# Designing a minibinder against a DUF433 protein

The target is a DUF433 domain-containing protein from Gloeobacterales, possibly just one domain of it.

Target sequence: MTNGRTPTAYRHIELTEDGQAILADSQIKVKQLAAEHTAWGSGPEALVGAHHPLTLAQILSALAYYYDHKEQLDSEIQSDQERTDQQRALQQQQPSPALEKLRALKAAQSIGQTEL

Starting binder, 89 residues: SDEEVFNVVDKKLKKFMKAQKKAMKKSPEKSKKKRMNKMLLIVSLFMEQLIAEIEKKLGVKFSDEFKQALKNYAAEEVVEAFENDDVFN

The binder engages the target with three helices. Its first two surround target Trp40, and the second also runs past target Gln27, Gln32 and Asp80. The third, helped by the start of the first, lies along the target's Ala98 to Lys106 stretch.

All structures and binding changes here come from computation, not from laboratory experiments. Each variant swaps binder residues in the parent, the best design so far.

## 1. Asn72→Asp

Asn72 rests against target Gln91 and Leu99. Does a negative charge help here?

Prediction: Binding is about unchanged, and the parent stays. The similarly shaped Asp keeps both contacts, while binder Glu76 gains a hydrogen bond to target Gln91.

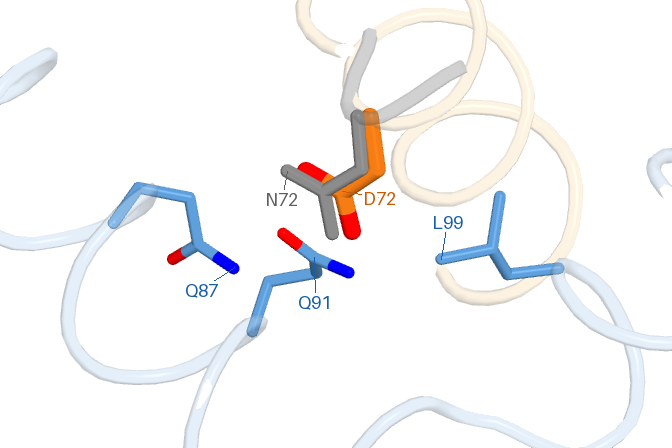
Asn72→Asp near target Gln87, Gln91 and Leu99, with the old side chain gray, the new one orange and target residues blue. Only one of the repeated predictions is pictured each time, with dashes for its possible hydrogen bonds; a bond that most other predictions lack is treated as absent in the text.

## 2. Lys38→Pro/Glu65→Met/Gln68→Arg/Ala75→Lys

Lys38 lies against target Ala39 and Trp40, hydrogen-bonding to the Ala39 backbone. Glu65 touches target Ala98, while Gln68 and Ala75 only graze the target. What follows from replacing all four?

Prediction: The variant is a poorer predicted binder and is dropped. Met65 keeps its contact, but Pro38 loses the hydrogen bond and most of the packing. Proline can also strain a helix, making it a plausible but untested culprit.

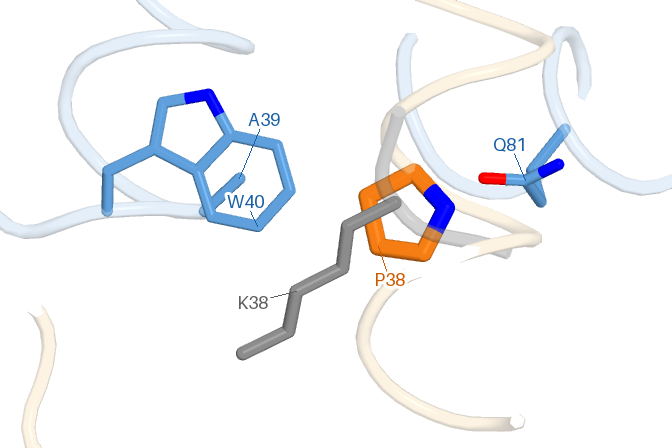
Lys38→Pro beside target Ala39, Trp40 and Gln81.

## 3. Phe6→Tyr/Phe16→Ile/Leu40→Met/Glu53→Asn

Phe6 sits on target Leu102, Leu105 and Lys106. The other three meet target Glu36, Arg88 and Gln27, respectively. Do these swaps matter?

Prediction: The variant is a comparable predicted binder, so the parent stands. Tyr6 and Met40 preserve their contacts. Ile16 and Asn53 lose theirs, suggesting that those two contribute little.

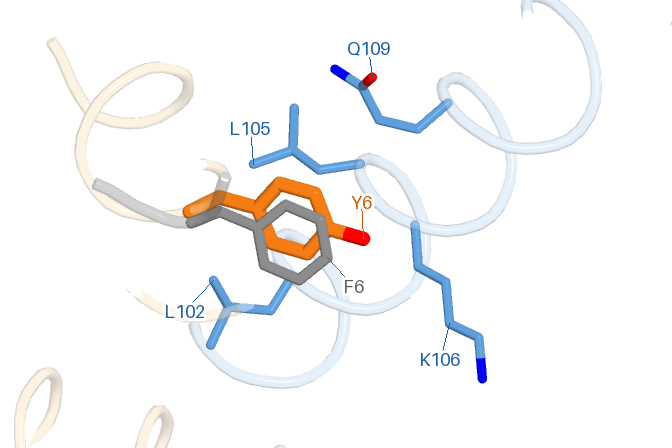
Phe6→Tyr against target Leu102, Leu105 and Lys106.

## 4. Glu76→Ser

Glu76 touches target Leu99 and forms a salt bridge with target Arg103. Can a small, neutral residue stand in?

Prediction: Little changes, and the swap is not kept. Ser76 hydrogen-bonds to Arg103 and binder Glu80 takes up the salt bridge, which may compensate.

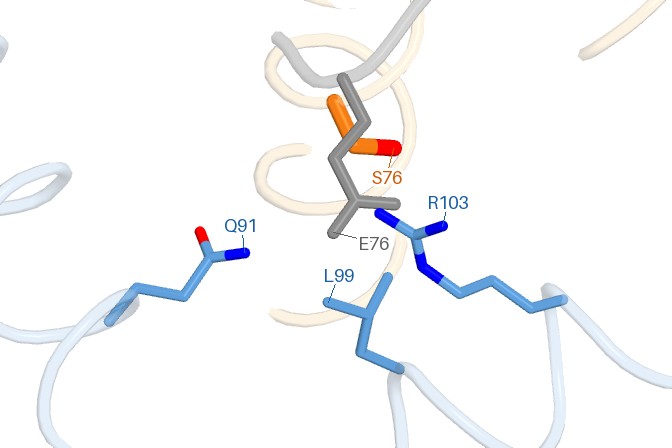
Glu76→Ser near target Leu99 and Arg103.

## 5. Gln20→Val

Gln20 hydrogen-bonds to target Glu36 and Trp40. What happens with a nonpolar side chain?

Prediction: This is an equally good predicted binder, and Gln20 stays. Val20 leans on Trp40, perhaps offsetting the lost hydrogen bonds.

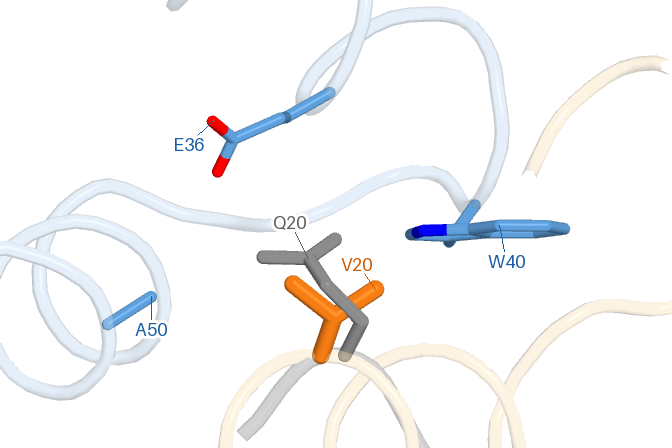
Gln20→Val beside target Glu36 and Trp40.

## 6. Leu45→Ile/Ala52→Lys/Tyr73→Trp/Glu80→Asp

Leu45 touches target Gln32 and Asp80, and Ala52 meets target Gln27. Tyr73 covers target Leu102 and Lys106, with Glu80 pairing with that lysine. How does this set fare?

Prediction: It comes out level and is set aside. Ile45 retains only Gln32, Trp73 only Leu102, and the salt bridge survives. Lys52 approaches the like charge of target Lys29, but binder Glu48 now pairs with Lys29, so gains and losses may cancel.

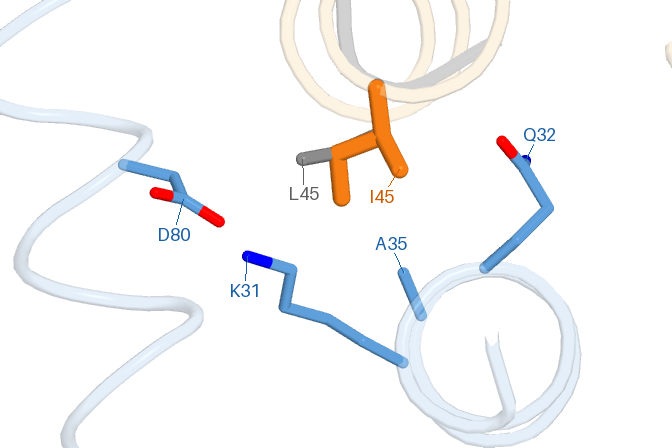
Leu45→Ile near target Gln32 and Asp80.

## 7. Leu41→Lys/Ile42→Lys/Leu45→Tyr/Ala75→Phe

Leu41 contacts target Asp80 and Gln81, and Leu45 target Gln32 and Asp80. Ile42 nestles among target Ala35, Glu36 and Trp40, while Ala75 brushes target Arg88. What do longer side chains do?

Prediction: The result is a far poorer predicted binder and is discarded. All four new residues touch the target, and Tyr45 hydrogen-bonds to target Asp80, but binder Phe16 and Gln20 no longer pack against target Glu36. Burying charge and bulk in this hydrophobic cluster may be costly, though no swap is isolated.

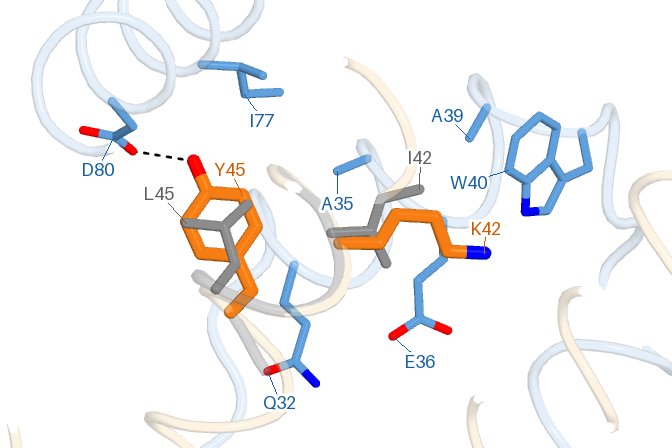
Ile42→Lys and Leu45→Tyr among target Gln32, Ala35, Glu36, Trp40 and Asp80.

## 8. Asn7→Gln/Leu41→Gln/Ala69→Lys/Glu80→Asp

Asn7 skims target Gln109, and Leu41 meets target Asp80 and Gln81. Ala69 fits against target Ala98 and Leu99, and Glu80 pairs with target Lys106. Which way does this combination go?

Prediction: It makes a poorer predicted binder, so the parent remains. Gln41 hydrogen-bonds to the backbone of target Ile77, but the other three lose contact. Binder Leu70 also leaves target Leu102, hinting that lysine is too large for position 69.

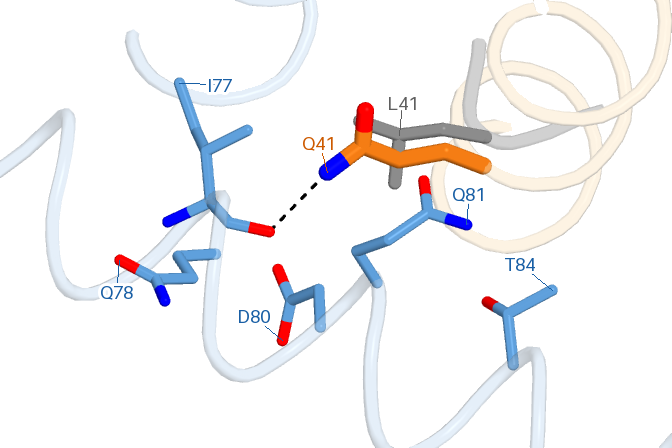
Leu41→Gln near target Ile77, Asp80 and Gln81.

## 9. Glu80→Asp

Glu80 reaches target Lys106 with a salt bridge. What does shortening it do on its own?

Prediction: There is no real difference, and Glu80 stays. The shorter acid loses the bridge, which therefore seems dispensable and unlikely to explain variant 8 alone.

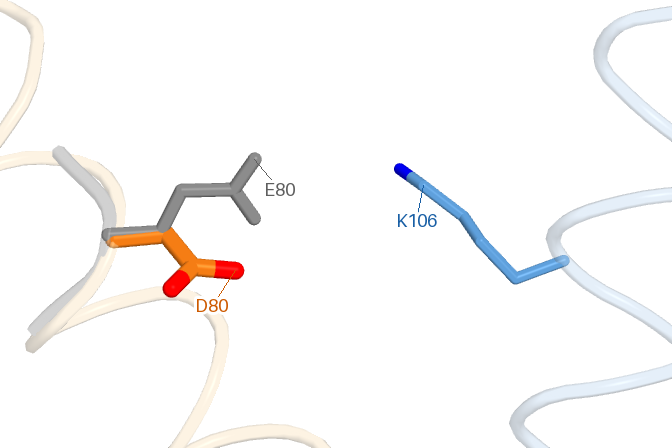
Glu80→Asp with target Lys106.

## 10. Met39→Arg

Met39 lies against target Trp40. Does arginine suit that ring?

Prediction: The variant is a similar predicted binder and is not adopted. Arg39 also rests on Trp40, probably because its long side chain can cover a ring much as methionine does.

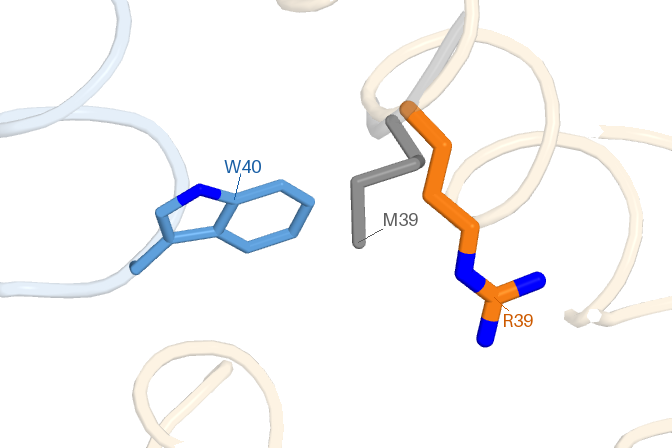
Met39→Arg against target Trp40.

## 11. Gln49→Asp

Gln49 touches Gln27 and Ile28 in a target loop. How does a short acid fare here?

Prediction: This is a better predicted binder and becomes the parent. Asp49 keeps both contacts and adds a salt bridge to target Lys29 and a hydrogen bond to its backbone. Binder Glu48 pairs with Lys29 too. These gains apparently outweigh two lost hydrogen bonds from the binder's backbone to target Gln32.

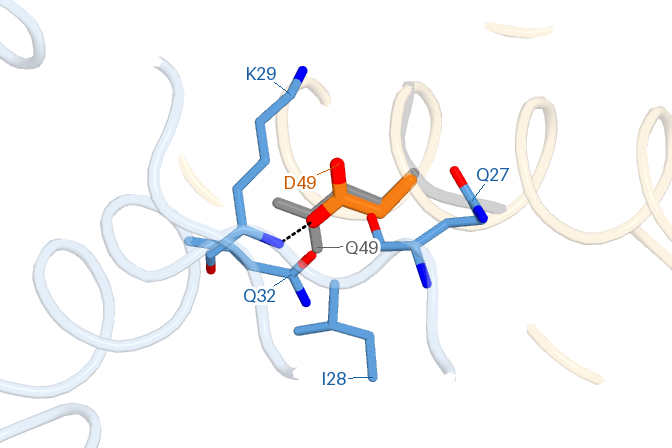
Gln49→Asp beside target Gln27, Ile28 and Lys29.

## 12. Asp10→Asn/Ser27→Thr/Glu65→Asn/Glu77→Gln

Asp10 grazes target Gln109, Ser27 touches target Trp40, Glu65 meets target Ala98, and Glu77 pairs with target Lys106. What does removing three negative charges do?

Prediction: Binding holds steady, and the parent is retained. Thr27 stays on Trp40, while Asn65 nearly loses contact. Asn10 and Gln77 hydrogen-bond to Gln109 and Lys106, respectively, so neutral polar groups seem adequate here.

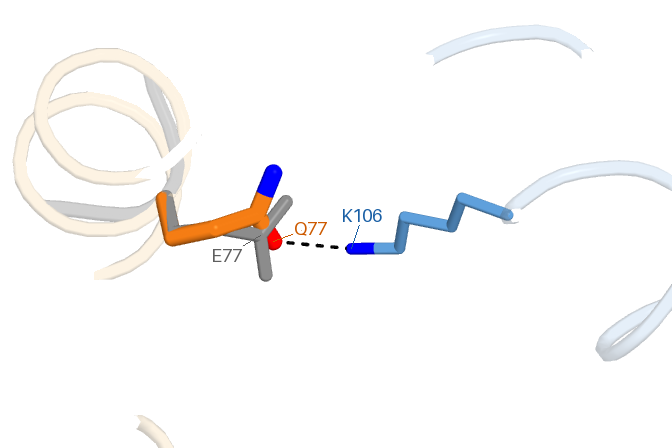
Glu77→Gln beside target Lys106.

## 13. Asn72→Asp

Asn72 still contacts target Gln91 and Leu99. Does this swap behave differently with Asp49 present?

Prediction: It is again neutral and is not kept. The contacts mirror variant 1, suggesting that this charge adds little by itself.

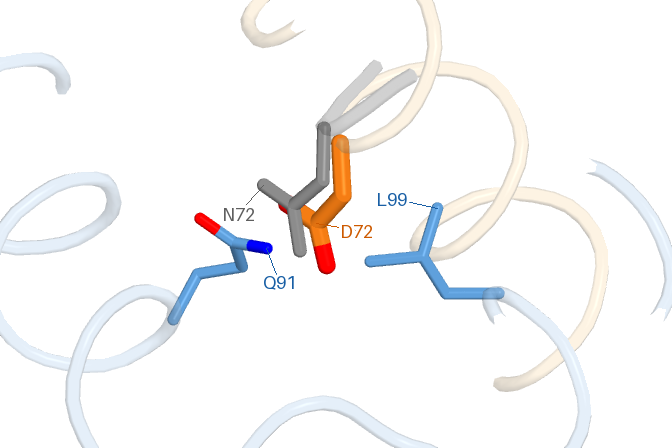
Asn72→Asp near target Gln91 and Leu99.

## 14. Phe6→Lys/Met24→Trp/Phe46→Ser/Glu53→Gln

Phe6 covers target Leu102, Leu105 and Lys106. The others touch target Trp40, Gln32 and Gln27, respectively. What comes of changing them together?

Prediction: A far poorer predicted binder results, and it is dropped. Lys6 keeps its neighbors and hydrogen-bonds to target Gln109, but puts charge beside leucines and a lysine. Gln53 holds its contact, whereas Trp24 and Ser46 nearly lose theirs. Removing two phenylalanines is a plausible cause, though neither is tested alone.

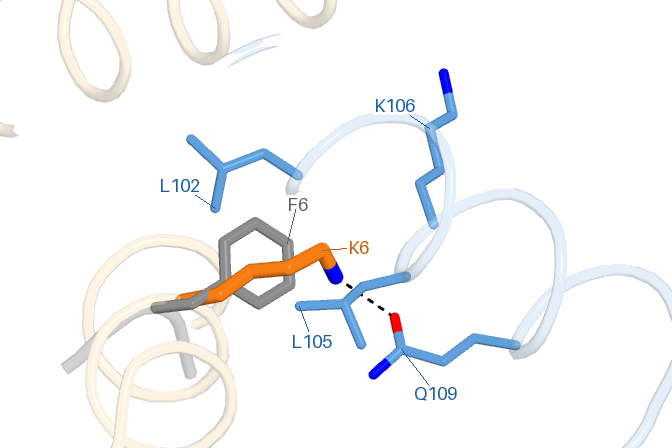
Phe6→Lys among target Leu102, Leu105, Lys106 and Gln109.

## 15. Glu76→Asp

Glu76 contacts target Leu99 and pairs with target Arg103. Does the acid's length matter?

Prediction: The variant ties with the parent, which stays. Asp76 keeps the salt bridge and gives up Leu99, apparently a minor contact.

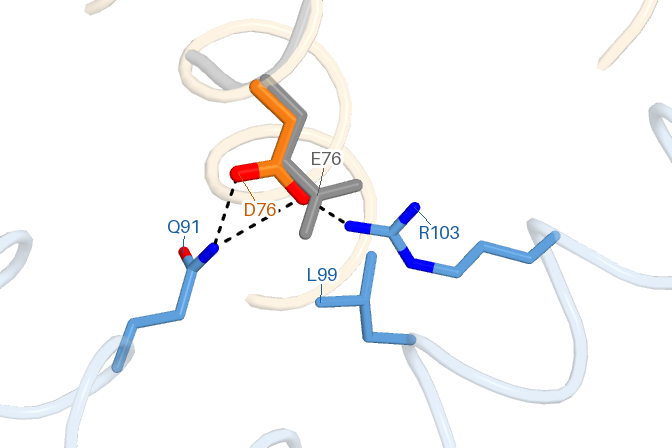
Glu76→Asp near target Leu99 and Arg103.

## 16. Leu41→Lys

Leu41 rests on target Asp80 and Gln81. What does lysine do here alone?

Prediction: It yields an equivalent predicted binder and is not carried forward. Lys41 lies along target Ile77 and Gln81, its hydrocarbon stem perhaps replacing leucine. The loss in variant 7 therefore probably involves the other swaps.

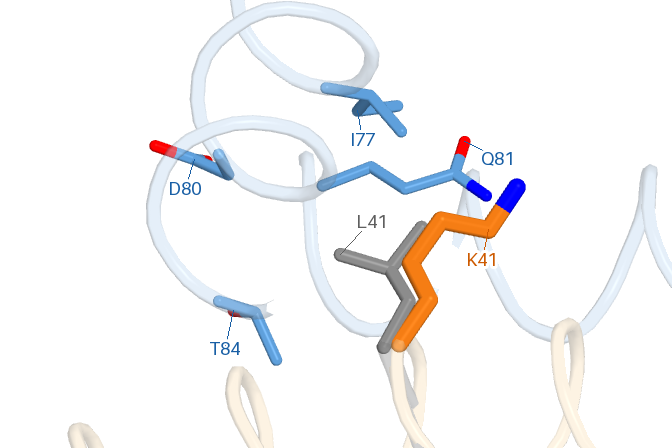
Leu41→Lys near target Ile77, Asp80 and Gln81.

## 17. Glu3→Ser/Met24→His/Leu40→Ile/Glu76→Arg

The first three touch target Leu105, Trp40 and Arg88, respectively, and Glu76 pairs with target Arg103. How does a set with a charge reversal fare?

Prediction: Binding is much the same, leaving the parent in place. His24 and Ile40 keep their contacts, while Ser3 mostly withdraws. Arg76 sits against the like-charged Arg103, and the contacts do not clearly explain why this is tolerated.

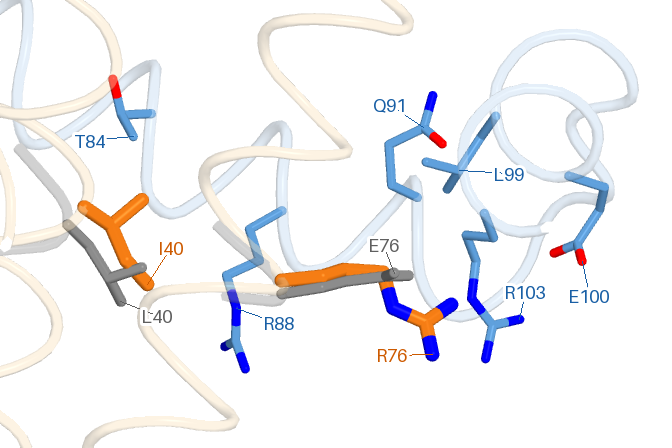
Glu76→Arg and Leu40→Ile near target Arg88, Leu99 and Arg103.

## 18. Glu4→Ala/Asn37→Lys/Asn72→Asp/Glu76→Asp

Glu4 has no lasting target contact, and Asn37 brushes target Gln81. Asn72 meets target Gln91 and Leu99, and Glu76 target Leu99 and Arg103. What do these swaps do together?

Prediction: The variant is a better predicted binder, and all four are kept. Lys37 pairs with target Asp85, and its backbone hydrogen-bonds to target Gln81. Asp72 hydrogen-bonds to target Gln87, Asp76 bridges target Arg88 and Arg103, and Ala4 makes no contact. Both aspartate swaps were neutral singly, so the gain may come from Lys37 or from the combination.

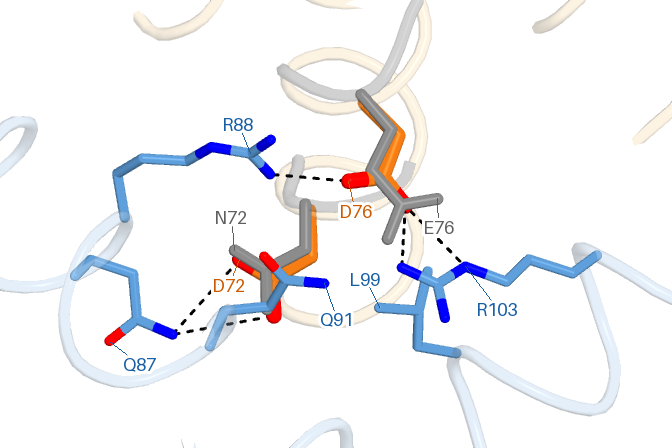
Asn72→Asp and Glu76→Asp among target Gln87, Arg88, Gln91, Leu99 and Arg103.

## What this target wants

The best design is variant 18, carrying Glu4→Ala/Asn37→Lys/Gln49→Asp/Asn72→Asp/Glu76→Asp. It is a far better predicted binder than the start, with a confidently modelled interface.

Final sequence: SDEAVFNVVDKKLKKFMKAQKKAMKKSPEKSKKKRMKKMLLIVSLFMEDLIAEIEKKLGVKFSDEFKQALKDYAADEVVEAFENDDVFN

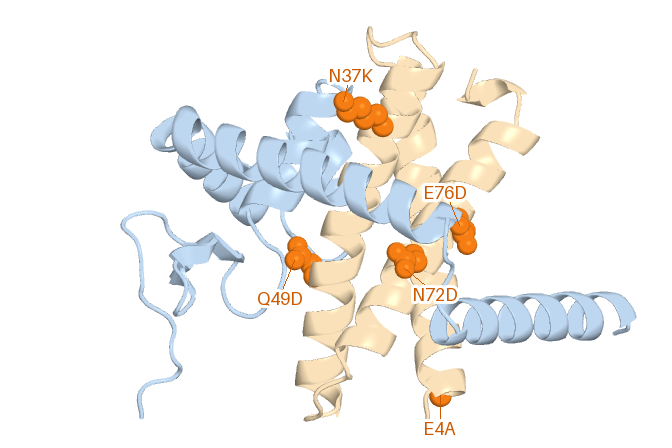
The final complex, with the target pale blue, the binder pale orange and side chains that differ from the start as orange spheres.

The predictions favor charges that complement the target. The clearest case is binder Asp49 beside target Lys29, the only gain traced to one swap. Binder Lys37 facing target Asp85, with aspartates at 72 and 76 near target Gln87, Arg88 and Arg103, is supported only as part of a group.

They also favor keeping the binder's packing: an aromatic ring at 6 against target Leu102 and Leu105, hydrophobic residues at 42, 45 and 46 along target Gln32 to Trp40, Lys38 against target Ala39 and Trp40, and a small residue at 69. Binder positions 20, 39, 41, 76 and 80 each tolerate a swap alone.

The swaps to avoid, all inferred from combined variants, are proline at 38, lysine at 6, 42 or 69, tyrosine at 45 and serine at 46. Extra contacts do not guarantee better predicted binding when their chemistry fits the site poorly.